The target is a W2 domain-containing protein from Acrobeloides nanus.

Target sequence: MDNVAKNVFASFLALPPVEKGLSGFKKLCKEWTLIWTNYYKPPQSQTQMLHAIEERAAEISSFQKIVPNIIHFLFNDVDVLNEDVILDWYDNLPEDSPLKELVKPVIEWLREDSDDEDSDEEDSDKEN

Starting nanobody, numbered sequentially along the chain: QVQLVESGGGVVQAGGSLRLSCAASGSVSTIRAMAWYRQAPGNVRRLVAAINRSGTETNYEDSVRGRFTISRDNAENTVSLQMNSLKPEDTAIYYCNVSPFNSLRVFGDDSWGQGTQVTVSS

Backbone model:
């Protein structure tokens, strides 16, 4: 089984600007736009990206703290992570993973966008 | 692209009070939770207090609980920190922060204003 996308992203996360936190990550991530666009479109590659994040967060607590913001940036700004990939990854996180509680706000934010449309559609059967 | 401007710092004697204010501008519709952090000389920036979007939930660092009160005004896009019973240990630069998430624990580390200095003399 091929882990190229995971290994590439793990190597990216190990680069010095990422050690400076979210601003270093965002700057470096923008410099690599062609990589994301050309090699991370497949859902399997996106899942491998999330696995690389998960593994680094397990080893480095300062990185773990910003994981929610990293996922938000990769989804909202870079547009490399798809919603269904993020949700499936979250559902498969071990229950004892510290990421389960930490990233829940991102999941809730994603669900606001999909489930909480302003709709005046009726609950008329509820009014009976 | 939220800009944050802190104000209200100053020099005060121990036991005194100060009220900090932070005005947010720019993409303010993205803001959910808001927070205050502080950084003493030679130390990392640390969370002091956080407040959710509706203002119904708050969290405080243990050393300030009961002395500091965080509040927000969503019409003005401001967050405030009422600091009472100030101690020399509260001396720091205070920064506000905002989050797109409605969580008291998840804030980015990359969007800070200039901060406002609080100095508590003994």
């Amino acid at each position: 089984m091929d882990n190229v996308a995971k290994n590439v992203f793990a190597s990216f996360l190990a680069l010095p600007p990422v050690e400076k936190g979210l601003s270093g990550f965002k700057k470096l991530c923008k410099e690599w736009t062609l990589i994301w666009t050309n090699y991370y479109k497949p859902p399997q590659s996106q899942t491998q990206m999330l696995h690389a994040i998960e593994e680094r967060a397990a080893e480095i607590s300062s990185f773990q703290k910003i994981v929610p913001n990293i996922i938000h940036f990769l989804f909202n700004d870079v547009d490399v992570l798809n919603e269904d990939v993020i949700l499936d990854w979250y559902d498969n996180l071990p229950e004892d993973s510290p990421l389960k509680e930490l990233v829940k706000p991102v999941i809730e934010w994603l669900r606001e966008d999909s489930d909480d449309e302003d709709s005046d559609e009726e609950d008329s059967d509820k009014e009976n | 692209q939220v800009q944050l401007v802190e104000s209200g710092g100053g020099v005060v004697q121990a036991g005194g009070s100060l009220r900090l204010s932070c005005a947010a501008s720019g993409s303010v519709s993205t803001i959910r939770a808001m927070a205050w952090y502080r950084q003493a000389p030679g130390n990392v920036r640390r969370l002091v207090a956080a407040i959710n979007r509706s203002g119904t939930e708050t969290n405080y660092e243990d050393s300030v609980r009961g002395r500091f009160t965080i509040s927000r005004d969503n019409a003005e896009n401001t967050v405030s920190l009422q600091m009472n019973s100030l101690k020399p240990e509260d001396t720091a630069i205070y920064y506000c922060n905002v989050s797109p998430f409605n969580s008291l624990r998840v804030f980015g580390d990359d969007s800070w204003g200039q901060g406002t200095q609080v100095t508590v003399s003994s």

All structures and binding effects here are computed, so treat them as plausible estimates rather than measurements.

## Candidate 1: R32E, V106A, D109Y

With R32E in CDR1 and V106A and D109Y in CDR3, the nanobody is predicted to bind far more weakly. In the starting design, its R32 forms a salt bridge with target E112, its V106 rests on target P68, and its D109 lies against target L22 and hydrogen-bonds to that residue's backbone.

The variant cannot be placed reliably on the target. Charge repulsion from E112 is a plausible cause, though any of the substitutions could contribute. The starting design remains the parent sequence.

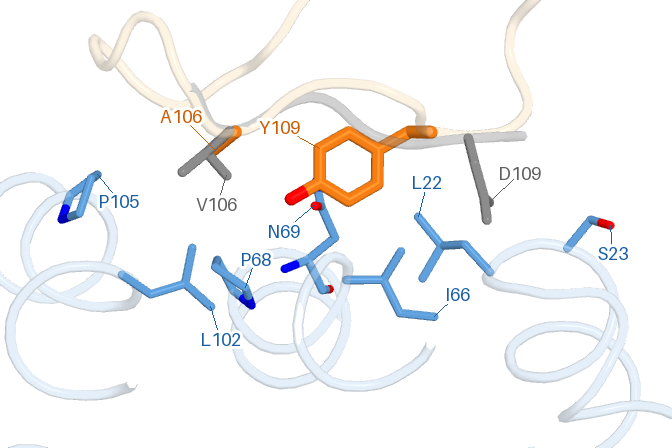
D109Y and V106A overlaid on the parent's pose near target L22 and P68, with old side chains gray, new ones orange and target residues blue. Only one of the repeated predictions is pictured each time, with dashes for its possible hydrogen bonds; only those that persist from model to model count as bonds in the text.

## Candidate 2: S103L, G108R, D109E

Predicted affinity is much lower with the CDR3 substitutions S103L, G108R and D109E. In the parent sequence, S103 sits against target P105, G108 grazes target L22 and N69, and D109 bonds to the L22 backbone. Every replacement is larger, so crowding may explain why no convincing binding mode emerges.

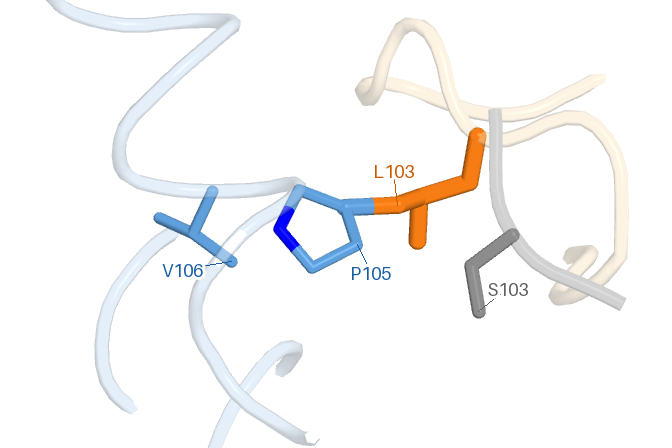
S103L beside target P105 and V106.

## Candidate 3: P100A

P100A, alone in CDR3, makes the modelled interaction weaker. The proline packs against target H72, whereas the alanine only brushes target H72 and W109, and the nanobody shifts position. Proline's ring probably supplies both a contact surface and a useful restraint on the loop, and it stays in the parent sequence.

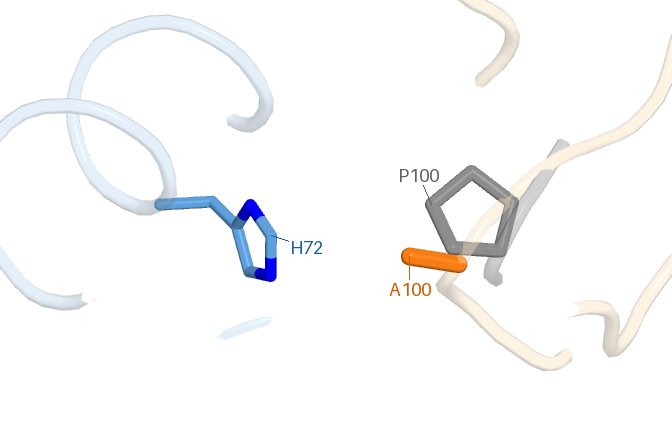
P100A next to target H72.

## Candidate 4: P100S, R105H, G108F

Combining P100S, R105H and G108F in CDR3 has a strongly negative predicted effect. Serine removes the ring that meets target H72, and phenylalanine adds bulk where glycine skims target L22 and N69. Binder R105 has no stable contact to lose. The resulting complex is too uncertain to show which change matters.

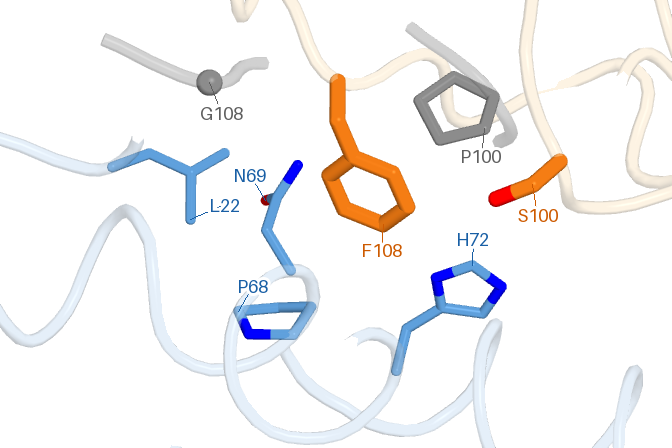
P100S and G108F with target L22, P68, N69 and H72.

## Candidate 5: R105H

Carrying R105H by itself, the nanobody is expected to be a stronger binder. Neither arginine nor histidine at this CDR3 position touches the target consistently, so the contacts do not explain the gain. The result does suggest that candidate 4 suffers from P100S, G108F or the combination. R105H joins the parent sequence.

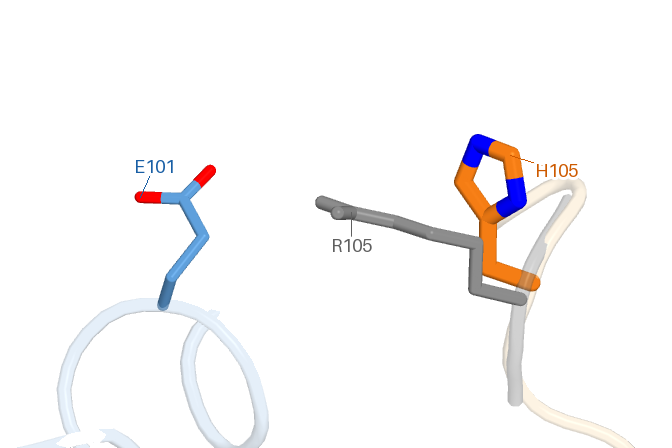
R105H shown with target E101.

## Candidate 6: R32E, P100M, F107S

The modelled interaction gets much weaker when R32E in CDR1 accompanies P100M and F107S in CDR3. These replace the positive partner of target E112, the proline against target H72 and an aromatic residue lightly touching target N69. No dependable pose remains. Both candidates containing R32E fare poorly, which fits charge repulsion, but neither isolates it.

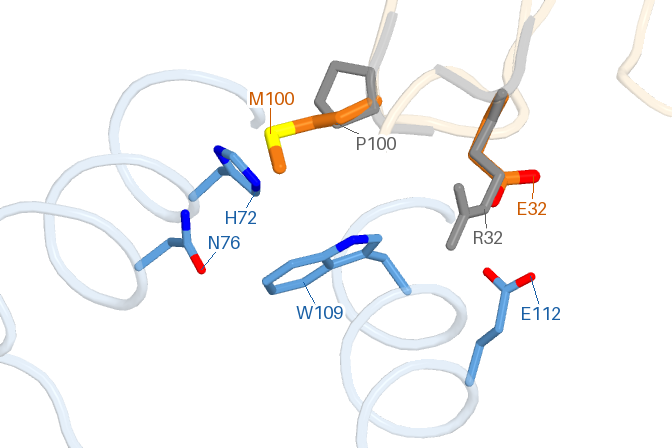
P100M and R32E overlaid on the parent's pose, near target H72, W109 and E112.

## Candidate 7: D109Y

On its own, D109Y in CDR3 lowers predicted affinity sharply. The parent's aspartate fits against target L22 and hydrogen-bonds to its backbone, while the tyrosine variant has no well-defined placement. A compact carboxylate is a good partner for a backbone NH, and a bulky, neutral ring probably cannot reproduce that geometry. This substitution could be enough to account for candidate 1.

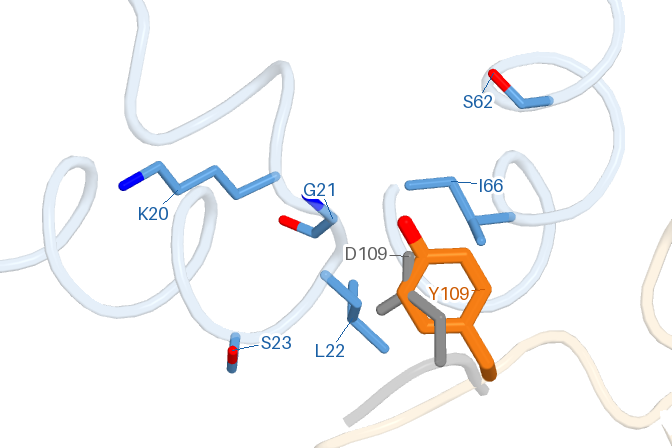
D109Y beside target G21, L22 and S23.

## Candidate 8: F101Y, V106I, D110P

A CDR3 bearing F101Y, V106I and D110P is expected to make a far weaker binder. In the parent sequence, F101 nestles among target P68, N69, H72, P105, V106 and W109. The binder's own V106 meets target P68, while its D110 contacts target L22 and S23 and forms a salt bridge with K26.

Tyrosine brings a hydroxyl to a largely hydrophobic site, isoleucine adds bulk, and proline removes the charge that pairs with K26. Without a trustworthy structure for the variant, all remain possible causes.

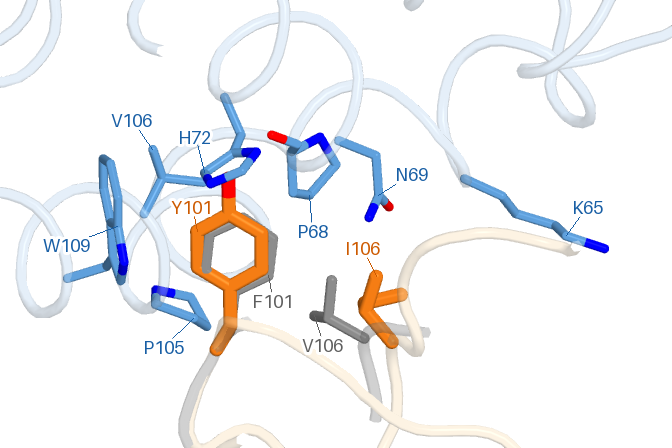
F101Y and V106I overlaid on the parent's pose, among target P68, H72, P105 and W109.

## Candidate 9: R53K

The predicted effect of R53K in CDR2 is negative. Arginine makes glancing contact with target E112, and lysine keeps no regular contact at all. Both are positive, so arginine's longer reach and broader charged group may matter, although such a faint contact is thin evidence. The parent sequence keeps R53.

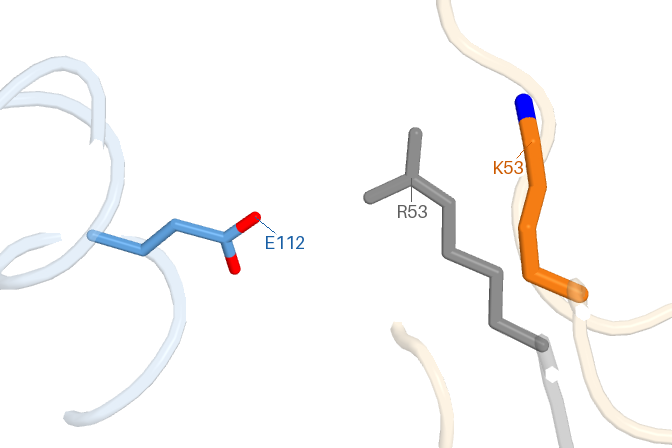
R53K near target E112.

## Candidate 10: A33P, E57T, G108P

This candidate takes A33P in CDR1, E57T in CDR2 and G108P in CDR3, and is predicted to bind much more weakly. Binder A33 and E57 have no lasting target contacts, and G108 only skims target L22 and N69. Lost contacts therefore say little about why the variant lacks a clear pose. Proline restricts the backbone, so altered loop shape is one possibility.

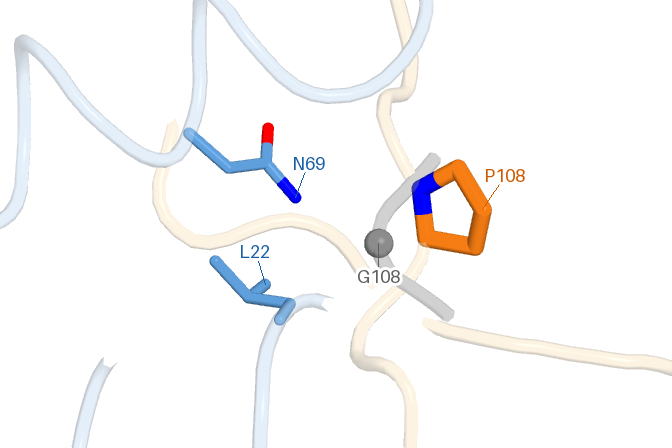
G108P with target L22 and N69.

## Candidate 11: A33I, T56A, F107L

Predicted affinity falls steeply with A33I in CDR1, T56A in CDR2 and F107L in CDR3. Of the original residues, only F107 reaches the target, with a light touch on N69. The variant's placement is unresolved, and the contacts offer little explanation. Binder A33 also changes in candidate 10, hinting that it may support the loops, but it is never varied alone.

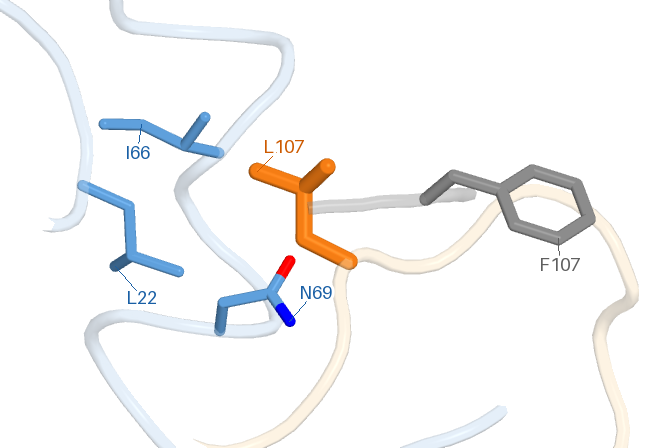
F107L near target L22, I66 and N69.

## Candidate 12: F101T, F107Y, D110N

Together, F101T, F107Y and D110N in CDR3 weaken the modelled interaction greatly. Threonine is probably too small to cover phenylalanine's site between target P68, H72 and W109. Asparagine cannot keep the salt bridge to target K26, and tyrosine adds a hydroxyl to the residue near target N69. No credible complex emerges, and the effects cannot be separated.

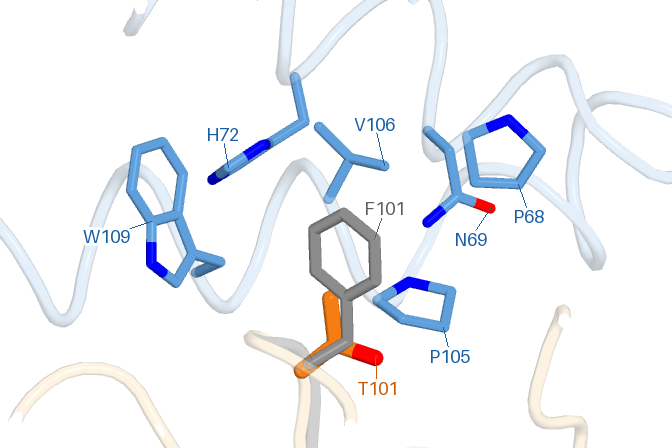
F101T overlaid on the parent's pose, among target P68, H72, V106 and W109.

## Candidate 13: S54T, S99G, G108P

With S54T in CDR2 and S99G and G108P in CDR3, the nanobody is predicted to bind more tightly. The substituted residues do little directly: positions 54 and 99 have no persistent contact before or after, and P108 brushes target N69 where glycine brushed both L22 and N69.

The pose shifts, however, and their neighbours take on new roles. Binder F107 now packs against target P68 and L102, and its backbone hydrogen-bonds to target N69. Binder V106 leaves P68, while D109 gives up target L22 and pairs with target K26.

A flexible glycine at 99 and a rigid proline at 108 may reshape CDR3 to seat F107, though no single substitution can take the credit. G108P also appears in candidate 10, so the accompanying changes evidently matter. All three substitutions enter the parent sequence.

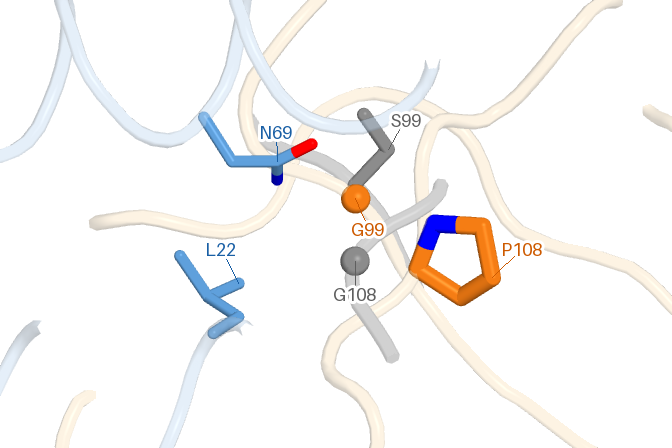
G108P and S99G with target L22 and N69.

## Candidate 14: F107L

Applied alone to the new parent sequence, F107L has a large negative predicted effect. This CDR3 phenylalanine lies across target P68, L102 and P105, with its backbone bonded to target N69. With leucine, the nanobody finds no reliable pose. Leucine is also hydrophobic, so the patch seems to need the breadth and flat shape of the aromatic ring.

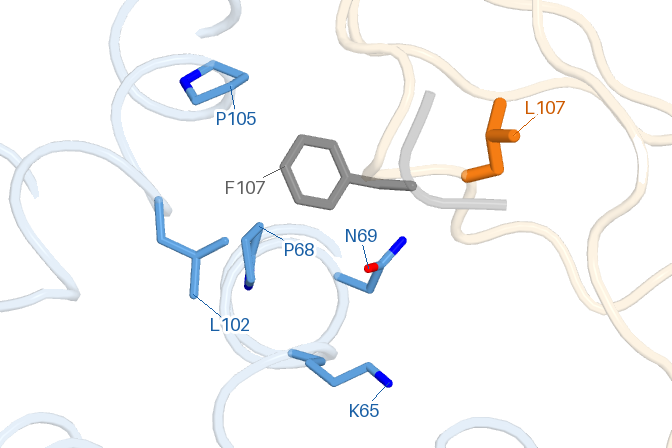
F107L among target P68, N69, L102 and P105.

## Candidate 15: D109E

D109E in CDR3 is expected to give a weaker binder. Both aspartate and glutamate form the salt bridge with target K26, but the pose moves with the longer side chain. Accommodating the extra methylene may compromise the fit elsewhere, so matching the charge appears insufficient. The parent sequence keeps D109.

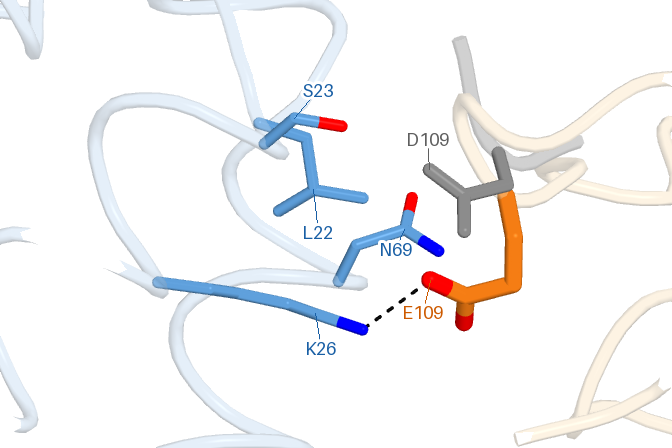
D109E near target L22, S23, K26 and N69.

## What the predictions favor

The best design carries S54T, S99G, R105H and G108P. It has a confidently modelled interface and is predicted to bind far more tightly than the starting nanobody.

Final sequence: QVQLVESGGGVVQAGGSLRLSCAASGSVSTIRAMAWYRQAPGNVRRLVAAINRTGTETNYEDSVRGRFTISRDNAENTVSLQMNSLKPEDTAIYYCNVGPFNSLHVFPDDSWGQGTQVTVSS

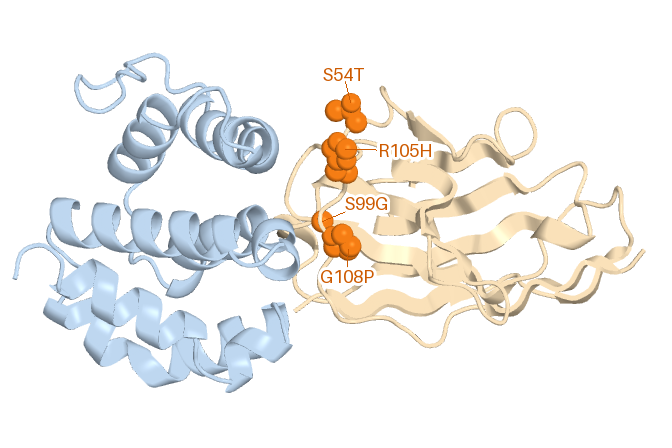
The final complex, with the target pale blue, the binder pale orange and side chains that differ from the start as orange spheres.

The predictions favor an interface built around CDR3 phenylalanines. Binder F101 occupies the patch formed by target P68, H72, P105, V106 and W109, while F107 covers target P68, L102 and P105 and offers its backbone to N69. Beside them, binder P100 supplies a rigid ring against target H72, and the small S103 rests on target P105.

Around this core, they favor well-placed charges. Binder R32 pairs with target E112, and arginine is preferred to lysine at binder position 53. A short acidic side chain at binder position 109 pairs with target K26, while binder D110 hydrogen-bonds to the backbone of target L22 and S23 and to the S23 side chain.

The clearest changes to avoid in the binder are leucine at 107, alanine at 100, lysine at 53, and tyrosine or glutamate at 109. Reversing the charge at 32 or replacing A33, F101 or D110 also looks risky, though that evidence comes only from combined substitutions. The predicted gains come from positions with little or no direct contact, which favors keeping the aromatic and charged anchors while varying the loop residues that may position them.